# Tuning a minibinder against the UPF0250 protein E2O49_01845

The starting design was a helical minibinder of 91 residues, modelled against the UPF0250 protein E2O49_01845.

Target sequence, possibly a single domain of the protein: MSDESLLEFPCEFPIKIMGRETPEFHALARALVEEHAGPLADSAIQSSLSRNGRFVSITATINAQSQQQLDDIYHALTAHEDVLMAL

Starting binder sequence: SKRFKKFLKKLKKILEENEEVSEKIAKKLYKLAKKFLRKELKEEIKGMSKEEAKEERKKYKDKIERPKMIEILLGSKKEFMEYVDLALEQQ

Predicted complex (target, then binder):
């Protein structure tokens, strides 16, 4: 995810996380976001499956407090082998 | 990202034009992915101090050397196309 320096904080920010569709990935994506954003309500997390169900895009909408918080989240996401893409 | 969407469409077009992913096609796809990531890095560090830019380049090093999306492709073109279609839907 590129250039968020023009954001005015705090703001609602949808983080999109793609990986293979497994129960483990859903738990992983939530945990990685919560590491820097704190507990998320279930309503803050939505998911969308690929056509044949092999992949999932999980959207975690956070109340982003700063660019540093977003950068930390994206670093954690992109460093993890099972996270195929973070948008 | 408008740039990311354009990149995904280019990858999809190359794969639609080539029934199999030969070594030559895989190299082309790696080259395109690396070029995209380097451009993303350039835009990301625009306006940063030299110290900040140095740290950002470190973050990108592993991404540029091993694009995860291309590694999926080498396992299965069919799965890669499903992945790309999902990614385009999120744009």

The binder's fifth helix lay across the target's strands, meeting a hydrophobic patch formed by target Met18, Phe55, Leu84 and Met85, and the polar loop from target Ser50 to Arg54. Its first and fourth helices made further contacts on and beside the patch.

All structures and binding effects described here were computed, and none was measured. Every mutation was in the binder, and each mutant was built on and compared with the parent sequence, meaning the best design up to that point.

## 1. Gln90Asp

Near the end of helix 5, Gln90 rested against target Ser57 and hydrogen-bonded to it, while its backbone bonded to target Lys16. Aspartate here was predicted to weaken binding greatly. The mutant could not be placed reliably on the target, but a shorter, charged side chain may have been unable to keep the Ser57 contact.

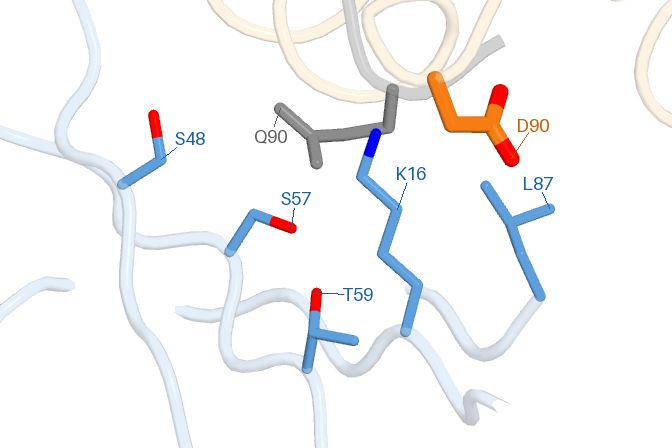
Gln90Asp, with the old side chain in gray, the new one in orange, and target residues including Lys16 and Ser57 in blue. Only one of the repeated predictions is pictured each time, with dashes for its possible hydrogen bonds; some don't hold up in repeat predictions, and the text doesn't count them.

## 2. Lys68Arg/Glu82Asp

Lys68, in helix 4, donated hydrogen bonds to the backbone of target Thr78, His80 and Val83. Glu82, in helix 5, bonded to target Ser50 and the backbone of Asn52, Gly53 and Arg54, and formed a salt bridge with Arg54.

The pair weakened predicted binding and left the binder's position uncertain. Both charges were preserved, so side-chain length or shape probably mattered, although neither mutation could be blamed individually.

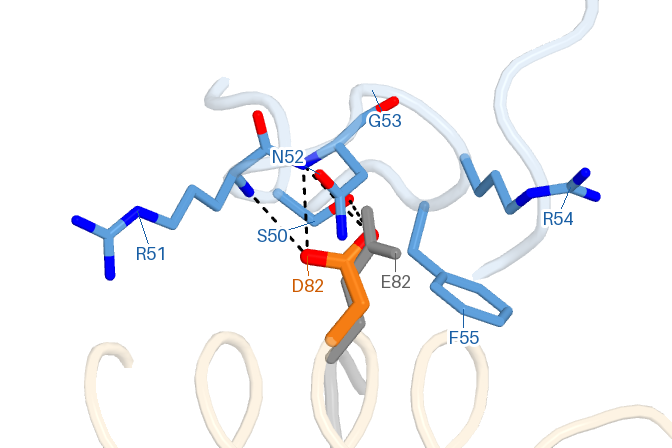
Glu82Asp beside the target loop from Ser50 to Arg54.

## 3. Lys68Arg/Glu89Lys

Arginine again replaced the backbone-binding Lys68, now with a charge reversal at Glu89, a helix 5 residue without lasting target contacts. Binding was predicted to weaken, and the starting design remained the parent sequence. No dependable structure emerged to explain the loss.

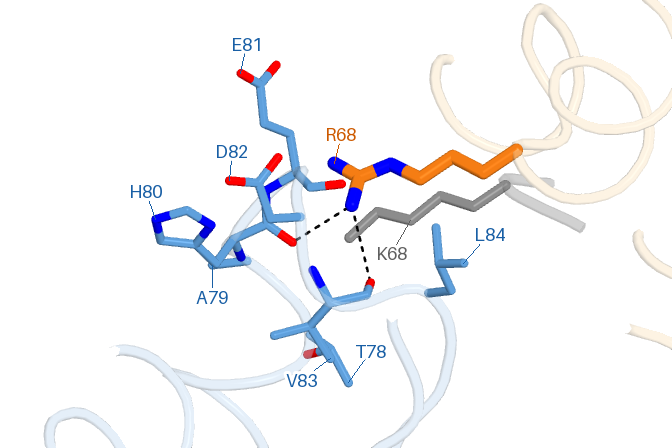
Lys68Arg near target Thr78, His80 and Val83.

## 4. Tyr83Phe

Tyr83, in helix 5, sat among target Met18, Phe55, Leu84 and Met85, with its hydroxyl bonded to the Leu84 backbone. Removing that hydroxyl was predicted to strengthen binding, and this mutant became the parent sequence.

Phenylalanine kept the same hydrophobic neighbours, and binder Met69 gained a contact with target Met85. Burying a hydroxyl means stripping away its water, and the hydrogen bond may not have repaid that cost.

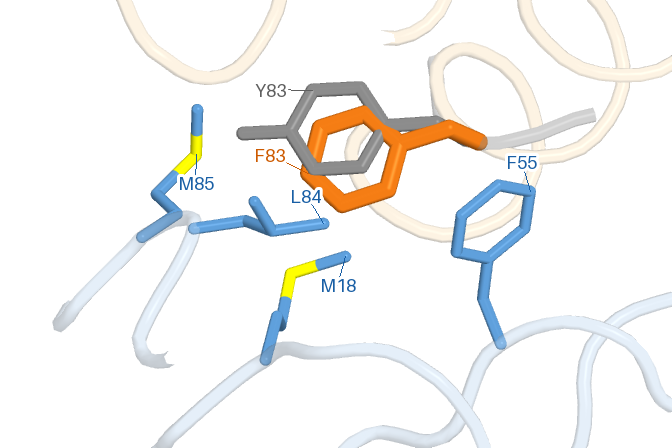
Tyr83Phe among target Met18, Phe55, Leu84 and Met85.

## 5. Asp85Gln

Asp85, in helix 5, formed a salt bridge with target Arg51. Neutral glutamine left predicted binding about the same and was not retained. It found no stable partner, which suggests that the lost bridge had contributed little, as is common for ion pairs exposed to water.

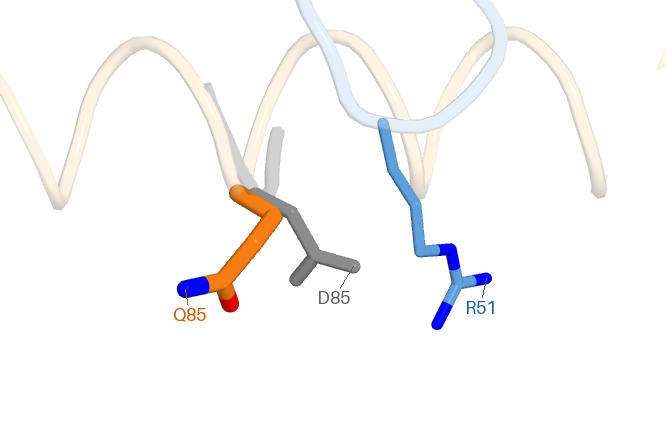
Asp85Gln beside target Arg51.

## 6. Lys68Arg

The lysine that bonded to the backbone of target Thr78, His80 and Val83 was now replaced on its own. Predicted binding was essentially unchanged, so the parent sequence kept lysine.

Arginine bonded to the backbone of target Thr78 and Ala79 and lay against Glu81 and Leu84. Either positive side chain apparently suited the carbonyls at the end of this target helix. That cast suspicion on the accompanying mutations in mutants 2 and 3, though those mutants also still carried Tyr83.

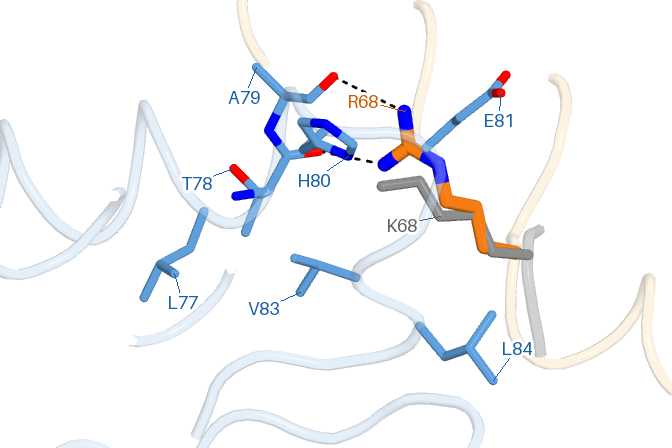
Lys68Arg with target Thr78, Ala79, Glu81 and Leu84.

## 7. Ala87Phe

The small Ala87 of helix 5 touched target Met18. With phenylalanine in its place, binding was predicted to weaken. The ring reached target Met18, Met85 and Leu87, but binder Phe4 lost its own contact with Leu87. The added bulk may have displaced useful packing in an already occupied space.

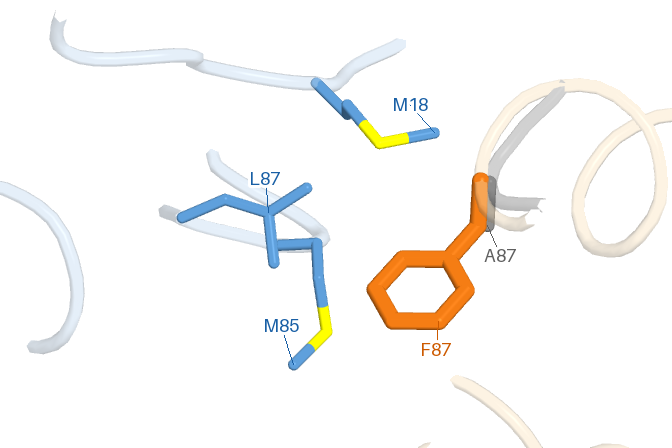
Ala87Phe against target Met18, Met85 and Leu87.

## 8. Phe83Asp/Ala87Leu

Both residues faced the hydrophobic patch, Phe83 touching target Met18, Phe55, Leu84 and Met85, and Ala87 touching Met18. The prediction was for far weaker binding, with no trustworthy arrangement of the complex. Putting a charge among nonpolar residues was the likeliest cause, though leucine may also have crowded position 87.

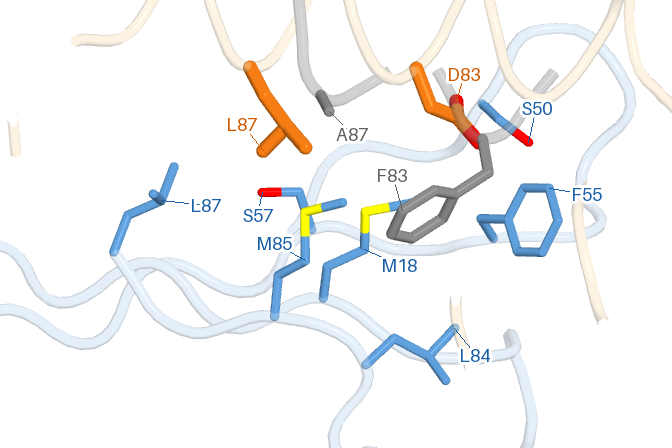
Phe83Asp/Ala87Leu with target Met18, Phe55, Leu84 and Met85.

## 9. Lys68Asp/Met81Trp

Lys68 engaged the target backbone at Thr78, His80 and Val83, whereas Met81 in helix 5 had no regular partner. Together these mutations were predicted to weaken binding sharply, and the new contacts could not be assigned. Aspartate cannot donate hydrogen bonds to carbonyls as lysine and arginine do, which offers one explanation, but tryptophan may have contributed.

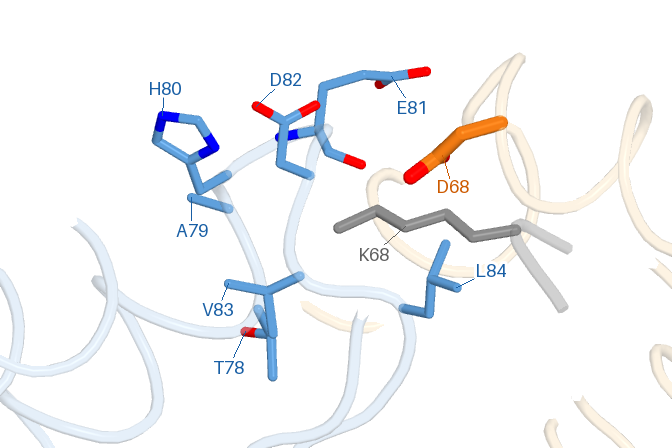
Lys68Asp, overlaid on the parent's pose, near target Thr78, His80 and Val83.

## 10. Met81Thr/Glu82Trp

Met81 made no consistent contact, while its neighbour Glu82 held the target's Ser50 to Arg54 loop through hydrogen bonds and a salt bridge. Predicted binding weakened greatly. Although no clear binding geometry resulted, a bulky indole was unlikely to reproduce the carboxylate's interactions. The effect of threonine could not be separated out.

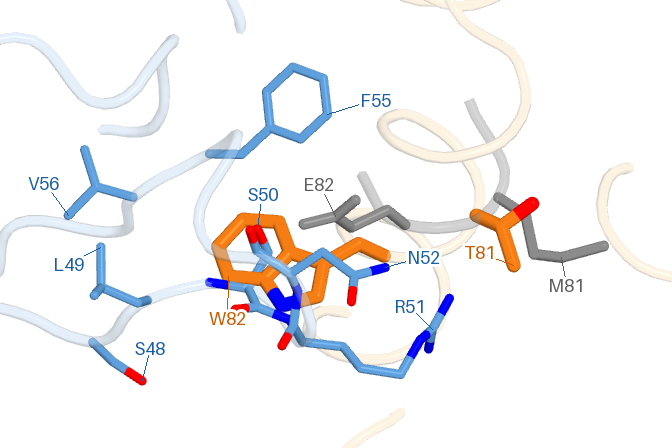
Met81Thr/Glu82Trp, superimposed on the parent's pose, beside target Ser50, Arg51, Asn52 and Phe55.

## 11. Met69Phe

Met69, in helix 4, leaned on target Met85. The aromatic replacement was predicted to strengthen binding and was carried forward alongside Phe83.

Phe69 still touched target Met85, and binder Glu82 gained a hydrogen bond to target Asn52. A more rigid side chain may have seated the binder better, but the contacts alone did not establish why.

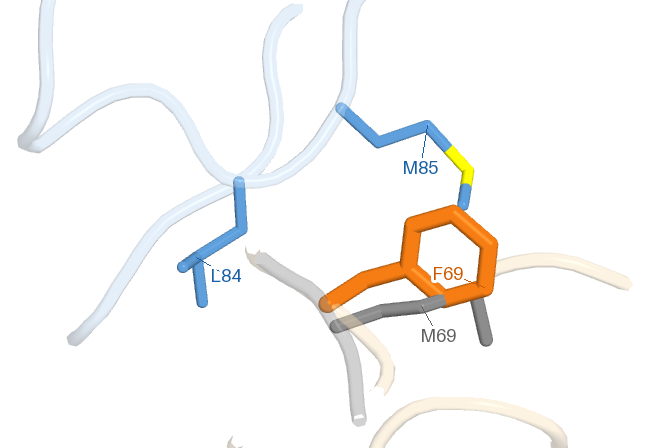
Met69Phe next to target Leu84 and Met85.

## 12. Phe4Met/Ile72Ala

Phe4, in helix 1, covered target Met85 and Leu87, and Ile72, in helix 4, met target Phe55 and Leu84. Changing both strengthened predicted binding, giving a new parent sequence.

Met4 kept the partners of the ring it replaced. Ala72 gave up the isoleucine's packing, but its backbone hydrogen-bonded to target Arg20. Binder Leu73 now reached target Phe55, and binder Gln90 rested against target Lys16. Less bulk may have let the helices settle closer, although neither mutation was tested alone.

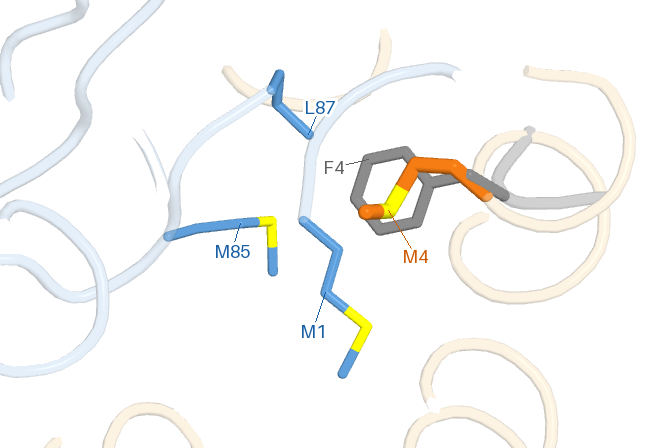
Phe4Met with target Met1, Met85 and Leu87.

## 13. Glu82Lys

Glu82 now hydrogen-bonded to target Ser50, Asn52 and the loop backbone, and still paired with target Arg54. Reversing its charge was predicted to weaken binding severely, and the binder had no well-defined placement. Lysine cannot accept those hydrogen bonds and would probably be repelled by the arginine. Together with mutants 2 and 10, this suggested that the loop favored both the charge and the reach of glutamate.

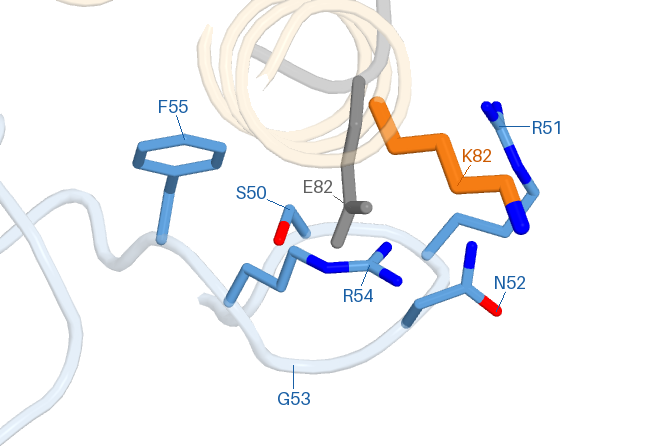
Glu82Lys, laid onto the parent's pose, at target residues Ser50 to Phe55.

## 14. Leu37Ile/Glu89Pro

Leu37, in helix 2, only grazed target Met1, and Glu89 had no persistent target contact. This mutant was predicted to bind far more weakly, and its modelled complex was unreliable. Proline lacks the backbone hydrogen that a helix needs, so it may have distorted helix 5 beside Gln90. A cost from isoleucine could not be excluded.

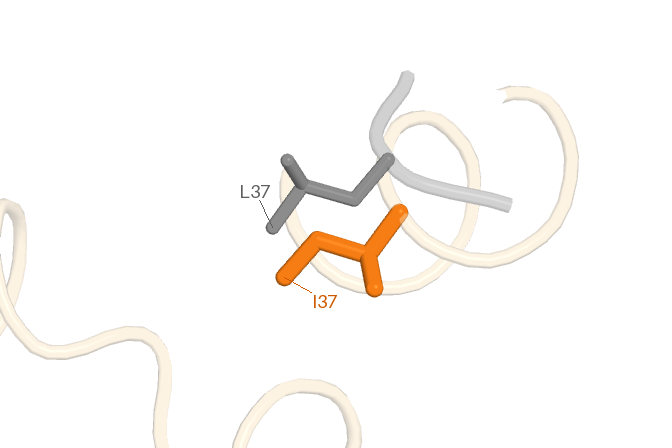
Leu37Ile, with no target residue close enough to be drawn.

## 15. Phe83Tyr

This mutation restored the hydroxyl to the ring lying among target Met18, Phe55, Leu84 and Met85. It was predicted to weaken binding. Tyrosine kept those neighbours but made no hydrogen bond to the target, and binder Gln90 lost its packing against target Lys16. As in mutant 4, the patch appeared to prefer a wholly nonpolar ring.

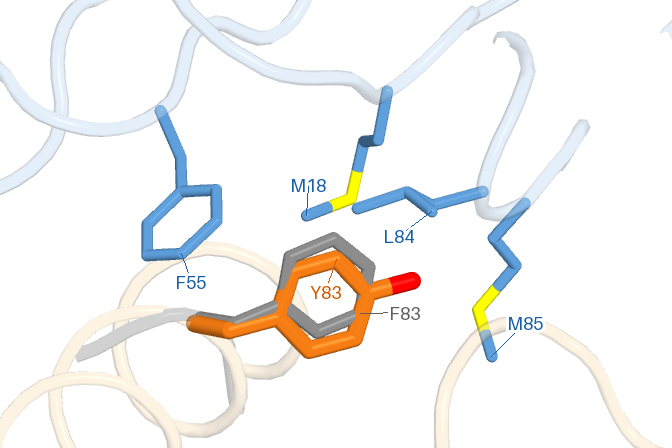
Phe83Tyr among target Met18, Phe55, Leu84 and Met85.

## 16. Phe83Arg

Arginine was next put in place of the same ring in the target's hydrophobic patch. Predicted binding became much weaker, with no credible model of the new contacts. Losing aromatic packing while burying a charge was the probable reason, consistent with the aspartate in mutant 8.

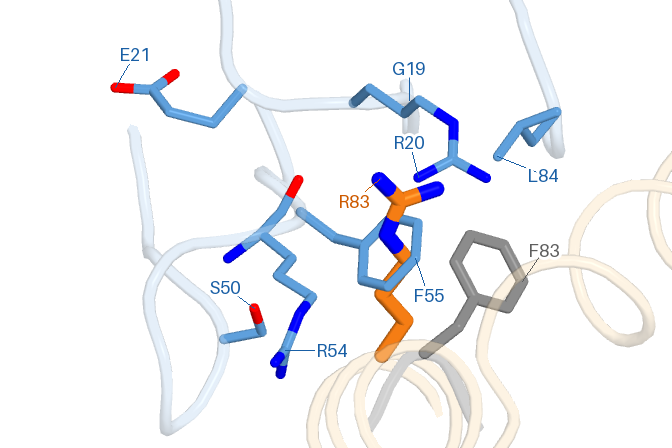
Phe83Arg, overlaid on the parent's pose, near target Arg20, Arg54, Phe55 and Leu84.

## 17. Glu44Lys/Phe69Met

Glu44, in helix 2, lay against target Met1, and Phe69 at this stage touched target Leu84 and Met85. The combination was predicted to strengthen binding, and both mutations were kept.

Lys44 formed a salt bridge with target Asp71, Met69 touched only Met85, and binder Glu82 gained packing against target Arg51. Since phenylalanine had outperformed methionine in mutant 11, the new bridge was a plausible source of the gain. However, the surroundings of position 69 had changed in the meantime, and Glu44Lys was never tested alone.

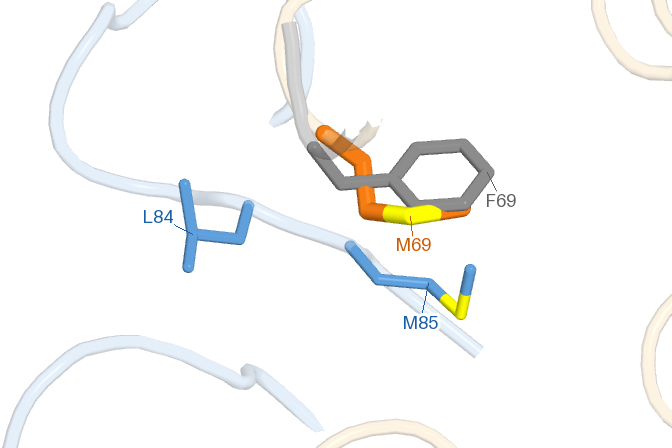
Phe69Met beside target Leu84 and Met85.

## The best design and what the target favors

Mutant 17 was the best design overall, with far stronger predicted binding than the start and a confidently modelled interface. It carried Phe4Met/Glu44Lys/Ile72Ala/Tyr83Phe, position 69 having returned to methionine.

Final binder sequence: SKRMKKFLKKLKKILEENEEVSEKIAKKLYKLAKKFLRKELKEKIKGMSKEEAKEERKKYKDKIERPKMIEALLGSKKEFMEFVDLALEQQ

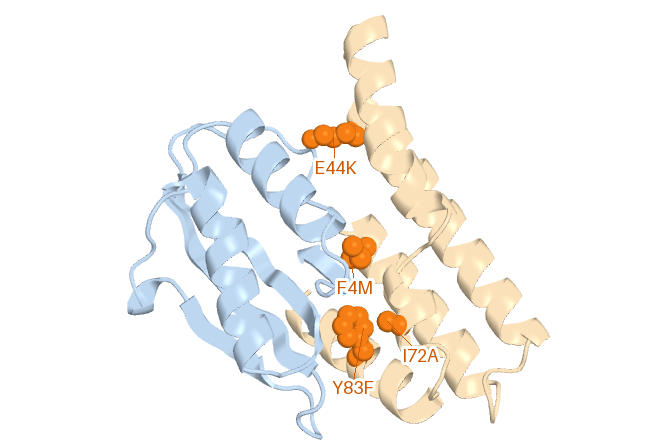
The final complex, with the target in pale blue, the binder in pale orange, and side chains that differ from the start as orange spheres.

The predictions favor an interface carried by binder helix 5. They call for a nonpolar aromatic ring at position 83, set into the patch of target Met18, Phe55, Leu84 and Met85, and a glutamate at 82 to engage the target's Ser50 to Arg54 loop. They also favor a small residue at 87 and glutamine over aspartate at 90. Binder Leu86 packed across the target's strands and Glu79 paired with target Arg20 and Arg54, but neither was varied.

Around this core, the predictions favor lysine or arginine at binder position 68, and are compatible with methionine or phenylalanine at 69. Methionine at 4 and alanine at 72 were favored as a pair, as was lysine at 44, facing target Asp71, together with Met69. The salt bridge from binder Asp85 appeared dispensable.

The predictions argue against a hydroxyl or charge at binder position 83, a positive charge at 82 and a large ring at 87. On the less direct evidence of double mutants, they also disfavor a shorter or bulkier residue at 82, an acid at 68 and proline within helix 5.